Side-chain swaps in a minibinder against ribosomal RNA large subunit methyltransferase E

The target was ribosomal RNA large subunit methyltransferase E, an enzyme that methylates a ribose in 23S rRNA. The site was a largely helical surface where acidic and basic side chains surrounded a tyrosine and nearby nonpolar residues.

Target sequence: MDFRKIVLSSRWIHKRRRDQFYKLAKEKGYRSRASFKLLQTNRSYRFIKHGQNVVDLGAAPGGWLQIARETVGESGFILGVDKQEIKPLSWRNVVTVVADIEDPNLSNLIMEKMPGRVDVVLSDASPNLTGSWDIDHARQVYLADKSLEIAKRILRRGGAFFVKAFHGPDLRDFRSNLGRSFETVRIVKPPASRSDSSEIYFLGLNYIGERHLVPSPEEQPERSVSEEDTAIRS

Starting 85-residue binder: DDDDDDDDDEELVRFFESAARSIRGSNTDNVFSLKSELRYLRALERGRRKAGNSSGNPAVAQALREVRRLIRSLERKLRRLRRRQ

Backbone model:
């Protein structure tokens, strides 16, 4: 029995790592250490761009709203959705609503609030724990799927979807399901995630719908070639 | 411990009703979505059976019956869609 390798060593390392991102979030004025997950991922994949319209599902306390706003700037628009009220942010182009991802009418509410087509949907939604492993686990899968259903209803063609995922036998099937709607699907472990965490994310790029694509003038690239399009490599 | 049973029942009914409303409104033909809905409803049903020896609460009993109806409906739909694949 080795008490020195123990609990204390493991917990201390995890606490110190958590404290580092907590401190950095406070220094940067971010509402959550989760902000760095989105920041770091967008640095790698550049799926959120200046001027875009972004929806954030499970947005409380607002750390991802802050990162999205820094990225899209004044000309973009951001809608945050959470069951919990979000302390207002000072920017006029960041709006929040209190709503439930499980509400079948949420897509309609989002479309009513958005000034135009949605370029990016984000979801870091997690269930409040009930203490029942079976219910909590099943609800995590369900929330990820609900987020995808919302994204499929509101995303423009070519848009992006970033969603918190889950480990388990359904992981491959969920990725395959995303692949029916997105040209490219990546599995992402953000560097800001704890190393002992099973947390991962899916990033769906270039939404193509689930039907045979019929080109239209509005859905063709506005520019034949752009440096941003070549960087993404759709 | 004993005084919390009514609060637990009300919370469980809220979970049942919320899940049922969401799933009925979904009306999806996506096989993965149907499987996730079934998994969620079945987890709620199992959780109710563990706590549900307090079957004297009519609201809980009704909510459980509705969950079971939905489970059967989704199972039929999933079987239909799988035969088409």
């Amino acid at each position: 029995m080795d008490f020195r390798k123990i609990v204390l060593s493991s917990r201390w390392i995890h606490k110190r790592r958590r404290d580092q991102f907590y401190k950095l979030a406070k220094e940067k004025g971010y509402r959550s250490r989760a902000s760095f997950k989105l920041l770091q991922t967008n640095r790698s994949y550049r799926f959120i761009k200046h001027g875009q319209n972004v929806v954030d599902l499970g947005a409380a306390p607002g750390g991802w709203l802050q990162i999205a706003r820094e990225t899209v700037g004044e000309s973009g628009f951001i809608l945050g959705v959470d069951k919990q009220e979000i302390k207002p942010l000072s920017w006029r182009n960041v709006v929040t609503v209190v709503a439930d991802i499980e509400d079948p009418n949420l897509s309609n509410l989002i479309m009513e609030k958005m000034p135009g087509r949605v370029d990016v949907v984000l979801s870091d939604a997690s269930p409040n724990l009930t203490g029942s492993w079976d219910i909590d686990h099943a609800r995590q899968v369900y929330l990820a799927d609900k987020s995808l259903e919302i994204a499929k209803r509101i995303l423009r063609r070519g848009g992006a979807f970033f969603v918190k995922a889950f480990h388990g036998p359904d992981l491959r099937d969920f990725r395959s399901n995303l692949g029916r709607s997105f040209e490219t699907v990546r599995i992402v472990k953000p560097p800001a995630s704890r190393s002992d965490s099973s947390e991962i994310y899916f990033l769906g790029l270039n939404y193509i719908g689930e039907r045979h694509l019929v080109p239209s003038p509005e859905e063709q690239p506005e520019r034949s070639v752009s440096e941003e399009d070549t960087a993404i490599r759709s | 411990d004993d005084d919390d049973d009514d609060d637990d029942d009300e919370e469980l009914v809220r979970f049942f009703e919320s899940a049922a409303r969401s799933i009925r409104g979904s009306n999806t033909d996506n096989v993965f979505s149907l499987k996730s809905e079934l998994r969620y409803l079945r987890a709620l049903e199992r959780g109710r059976r563990k706590a549900g020896n307090s079957s004297g609460n009519p609201a809980v009993a009704q909510a459980l019956r509705e969950v079971r109806r939905l489970i059967r409906s989704l199972e039929r739909k999933l079987r239909r869609l799988r035969r088409r694949q």

Binder helix 1 initially placed F15 on target T130, S22 at E102 and Y142, I23 on Y142, and S26 at K146. Helix 2 ran from binder F32, near target F174, to binder R46, which paired with target D134. Every structure and binding effect described here was predicted by computation, not measured. Each mutant was built on and compared with the baseline, the best design up to that point. Swaps always refer to binder residues.

(1) Y40L+A43K ranked far lower than the starting design. Binder Y40 had lain against target R139 and Y142, hydrogen-bonding to R139, while A43 had rested on target D134 and I135. Leucine lacks the ring and hydroxyl, and lysine may have crowded the alanine's space. The mutant could not be placed reliably, so neither explanation could be checked.

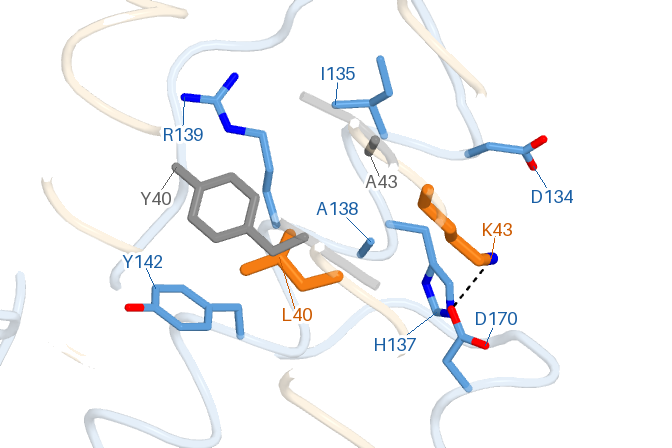
Y40L+A43K near target D134, I135, R139 and Y142, with old side chains gray, new ones orange and target residues blue. Here and below, any dashes link polar atoms that lie close in one sampled model; some don't hold up in repeat predictions, and the text doesn't count them.

(2) E37M+Y40W+G47I was strongly disfavored by the calculation. Binder M37 still met target Y142, I47 reached target I135, and W40 covered target A138, R139 and Y142 without the tyrosine's hydrogen bond. The binder shifted, and its S22 traded hydrogen bonds to Y142 and the E102 backbone for one to the E102 side chain. The added bulk possibly displaced the helices.

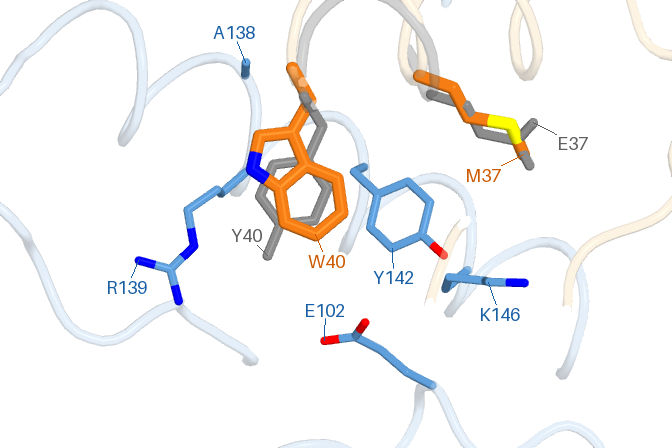
Y40W and E37M with target A138, R139 and Y142.

(3) With D6E+F32G, predicted affinity fell sharply. Binder D6 had made no lasting contact, whereas F32 had nestled among target V141, D145, D170, D173, F174 and N177. No dependable complex emerged. Losing the ring was the likelier cause, and glycine can also loosen a helix.

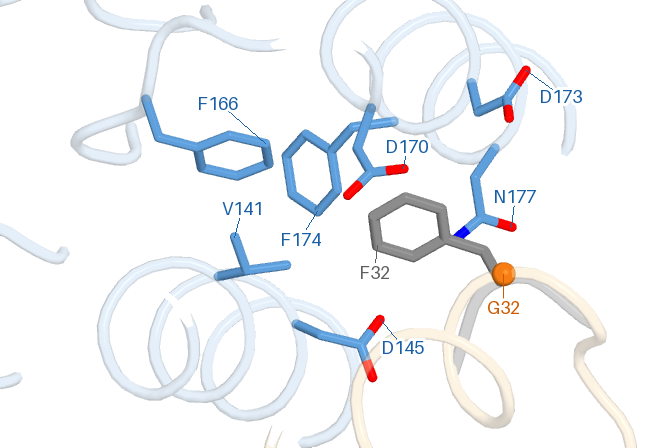
F32G laid onto the earlier design's pose, with target V141, D145, F174 and N177.

(4) F32W+A43K greatly reduced predicted binding. Both swaps enlarged side chains already touching the target, one beside F174 and the other beside I135. Crowding was plausible, although the new contacts were uncertain.

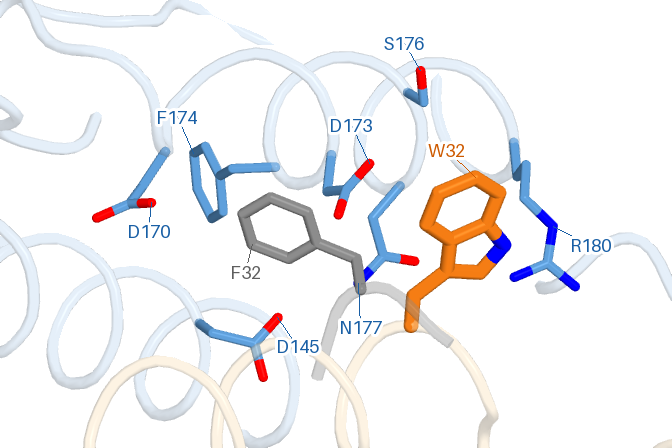
F32W with target D173, F174, N177 and R180.

(5) S26A+F32G was computed to be highly unfavorable. Besides deleting the ring, it removed the hydroxyl through which binder S26 had bonded to target K146. The model found no convincing arrangement, and the serine's contribution could not be separated.

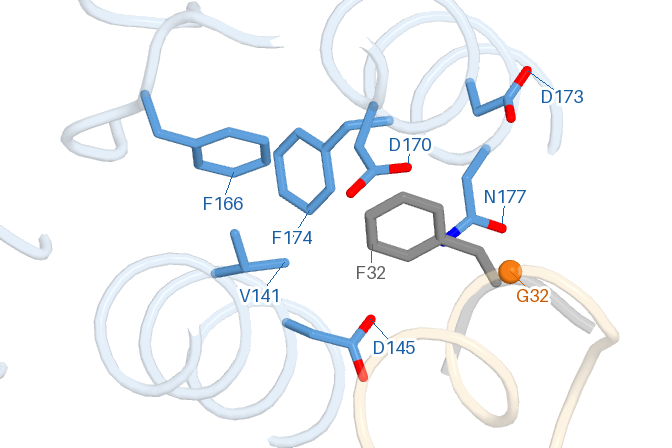
F32G superimposed on the earlier design's pose, beside target D170, D173 and F174.

(6) F32L+E37A+A43I ranked far below the baseline. It trimmed the side chains that had met target F174 and Y142, and introduced a branched one facing D134 and I135. Gaps and crowding could both have contributed, but the binder's position was unresolved.

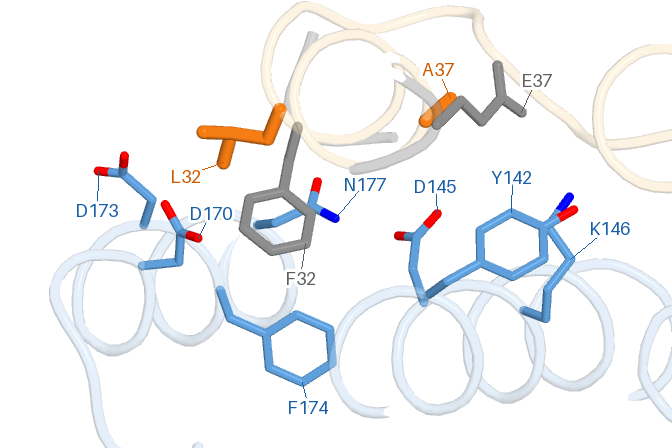
F32L and E37A laid onto the earlier design's pose, with target Y142, D145 and F174.

(7) For F32N+L44V, predicted affinity fell steeply. Polar asparagine replaced the ring near target V141 and F174, and valine shortened the side chain that had reached target I135. Nonpolar contact was probably lost, although no trustworthy structure showed this.

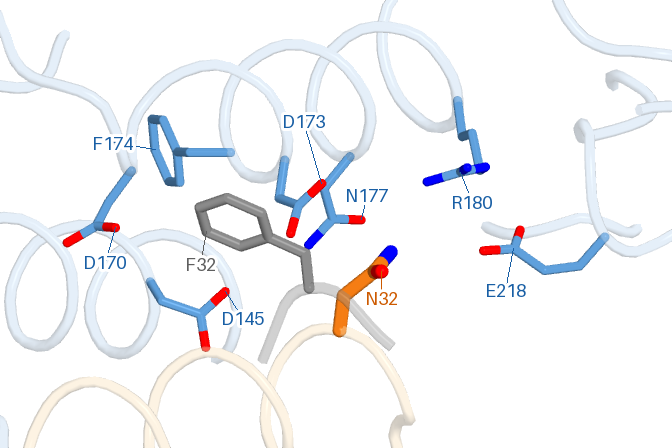
F32N with target D145, D173, F174 and N177.

(8) A19L+S22H+Y40V was heavily disfavored. Binder L19 and V40 both contacted target Y142, but the hydrogen bond from position 40 to R139 disappeared, and H22 bonded to target K146 in place of E102 and Y142. The binder moved, pulling I23 off Y142 and F32 off V141 and D145. New contacts from binder E11 to R139 and L12 to I135 apparently did not compensate.

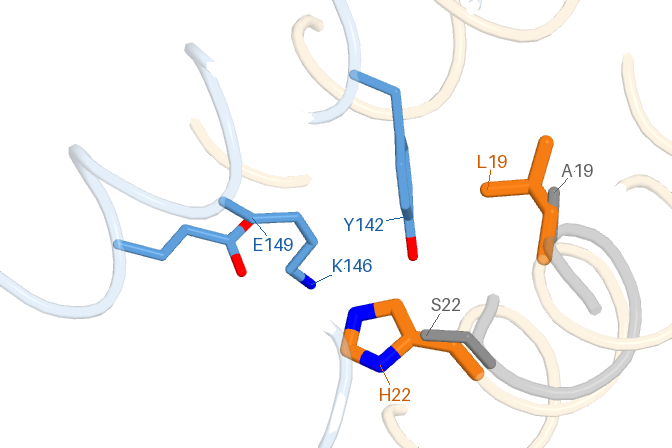
S22H and A19L near target Y142, K146 and E149, with the old binder laid onto the new pose.

(9) S33Y+E37Y left predicted binding much reduced, so the starting design remained the baseline. Binder S33 had hydrogen-bonded to target D145, and E37 had leaned on Y142. The bulky rings may not have fitted there, and no reliable placement was found.

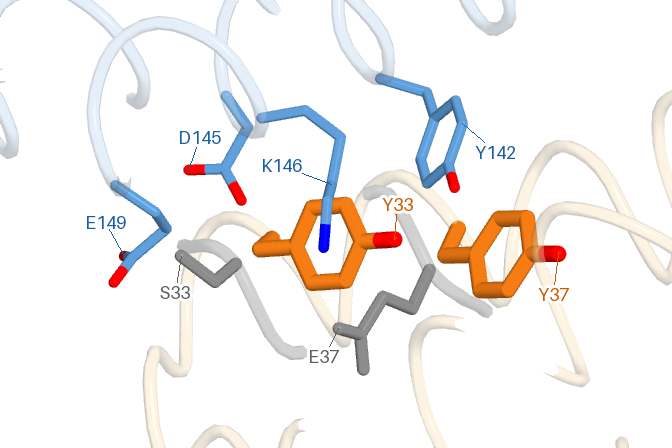
S33Y+E37Y with target Y142, D145, K146 and E149.

(10) E11Q+F15L ranked higher and became the baseline. Binder F15 had touched target T130, whereas L15 lay against R139, whose aliphatic stem can suit a leucine. Position 11 had no persistent contact before or after, although removing its charge may also have mattered.

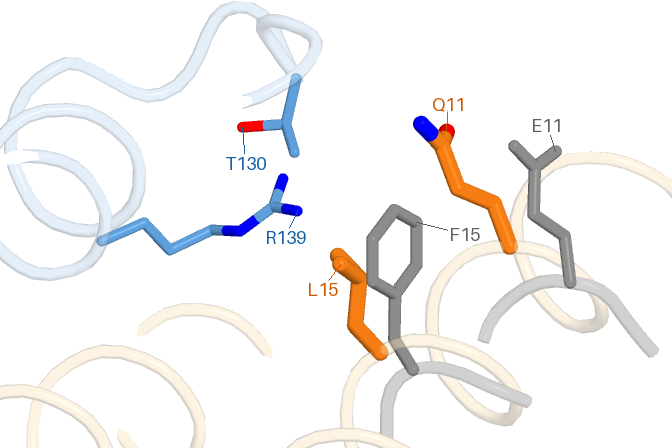
F15L and E11Q with target T130 and R139.

(11) I23L+R39K reduced predicted binding. Binder R39 had formed salt bridges with target D170 and D173, but lysine kept only the one to D170, perhaps because its charged group spans less. L23 still contacted target Y142, while binder S22 lost its hydrogen bond to that residue. Either swap could have been responsible.

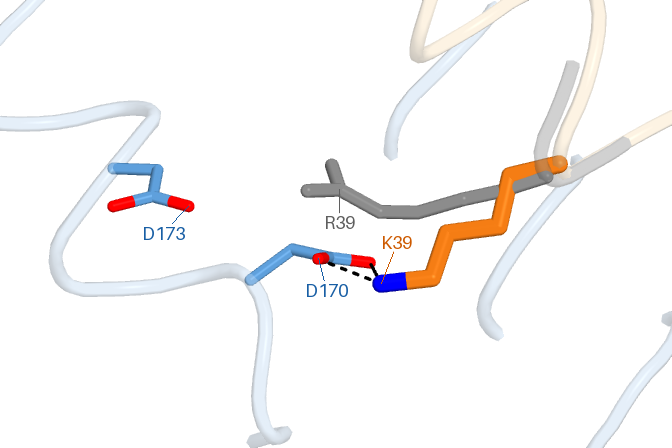
R39K with target D170 and D173.

(12) Q11Y+S33N was computed to be very unfavorable. Binder Y11 reached target T130, and position 33 switched its hydrogen bond from target D145 to E149. Binder F32 left D145 and F174 for S176 and R180, while binder K35 gained a salt bridge to D173. The longer asparagine may have unseated this end of helix 2.

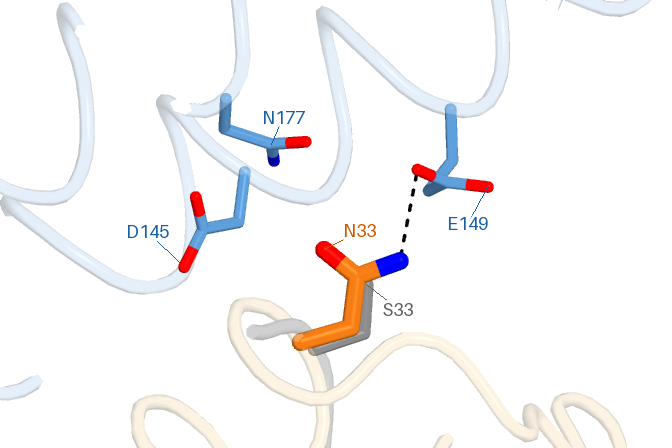
S33N with target D145, E149 and N177.

(13) D6E+F32G, repeated on the newer baseline, ranked lower. Binder E6 made no stable contact, and G32 only grazed target D173 and R180, giving up the ring's contact with D145, F174 and N177. Binder L15 also left R139. New contacts from binder S33, K35 and S36 to target E149, D173 and D145, respectively, may have softened the loss.

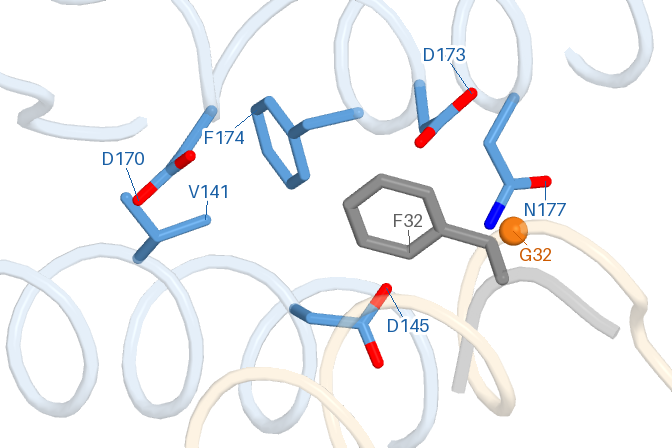
F32G with target D145, D173, F174 and N177.

(14) With F32G+S33T, predicted affinity fell markedly. Both new residues merely brushed target D145, and threonine did not preserve the serine's hydrogen bond despite having a hydroxyl. The binder shifted and its R39 no longer lay against D170, suggesting a poorly anchored helix 2.

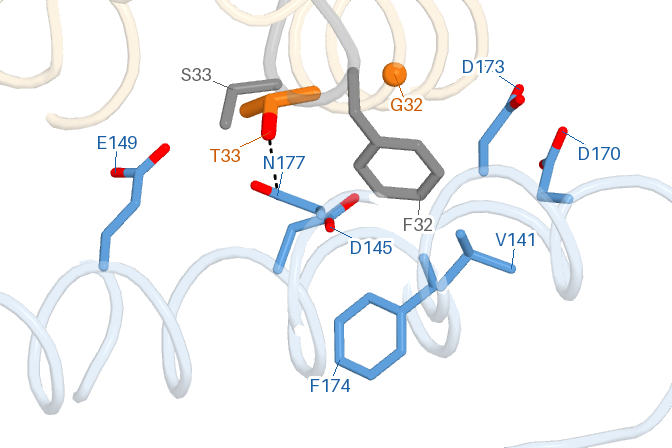
F32G+S33T with target D145, E149, D170 and F174.

(15) S36L+A51Q improved predicted binding and was carried forward. Binder S36 had scarcely reached target V141, Y142 and D145. Leucine settled against V141 and D145, plausibly filling an underused space. Binder F32 gave up D145, and S22 gained packing against Y142. Position 51 had no consistent contact, making S36L the likelier contributor, though it was not tested alone.

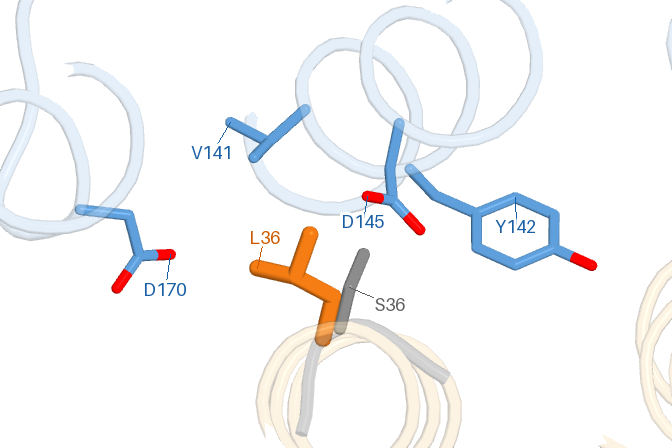
S36L with target V141, Y142, D145 and D170.

(16) L15I+G25L+G47D left predicted binding essentially unchanged and was not kept. Binder L15 was only marginally engaged in this baseline, and I15 just skimmed target T130. L25 and D47 made firmer contact than the glycines with target P104 and I135, respectively. The contacts did not explain the lack of gain.

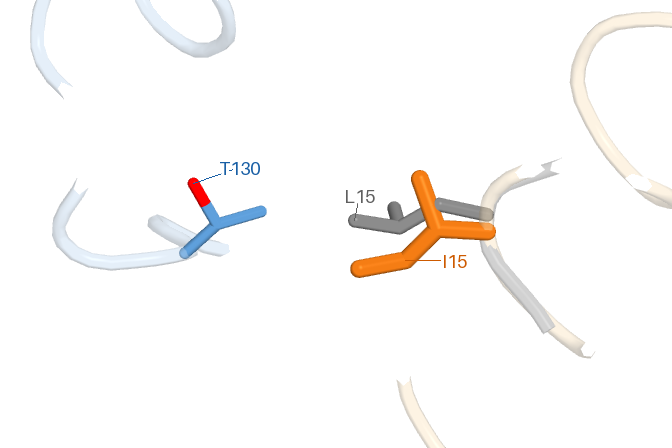
L15I near target T130, with the old binder laid onto the new pose.

(17) D8L+D29N+E37N was favored by the calculation and became the baseline. Binder L8 and N29 made faint new contacts with target T130 and L213, and N37 stayed on Y142. Hydrogen bonds formed from binder S18, S22 and N30 to target E102, K146 and N177, respectively, while S22 left Y142 and F32 left F174. Each swap removed a negative charge, which may have eased repulsion from the site's acidic residues.

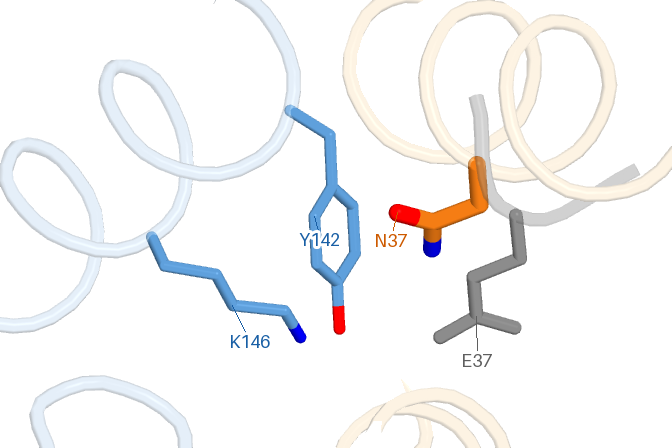
E37N with target Y142 and K146.

The best design combined D8L+E11Q+F15L+D29N+S36L+E37N+A51Q and ranked far higher than the start, with a confidently predicted interface.

Final sequence: DDDDDDDLDEQLVRLFESAARSIRGSNTNNVFSLKLNLRYLRALERGRRKQGNSSGNPAVAQALREVRRLIRSLERKLRRLRRRQ

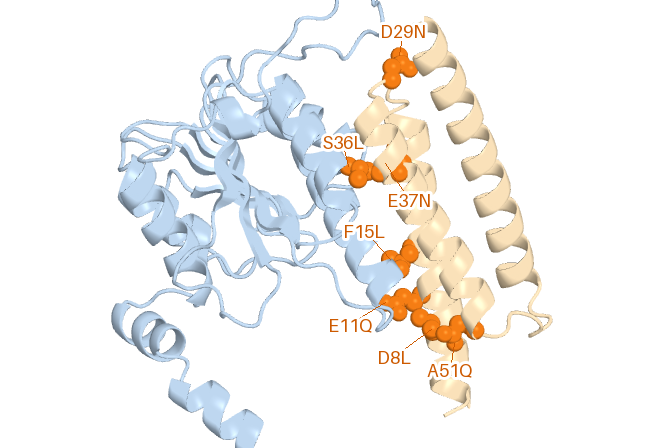
The final complex, with the target pale blue, the binder pale orange and side chains that differ from the start as orange spheres.

Overall, the predictions favored an interface carried by binder helix 2. Its core was phenylalanine at 32 against target D173, S176, N177 and R180, leucine at 36 over V141 and F174, and tyrosine at 40 on R139 and Y142. Small A43 and nonpolar L44 covered target I135. Around these, serine at 33 hydrogen-bonded to D145 and N177, and binder K35, R39 and R46 paired with target D173, D170 and D134. Helix 1 supplied aliphatic L15 and I23 against R139 and Y142, and serines at 18 and 22 for E102.

The calculation favored designs with neutral residues replacing the acids at 8, 11, 29 and 37, although at 37 only asparagine appeared in an improved mutant. It disfavored every mutant that replaced F32 or Y40, enlarged S33 or A43, or shortened R39. Because swaps always came in combination, these are patterns to avoid rather than established single-residue effects.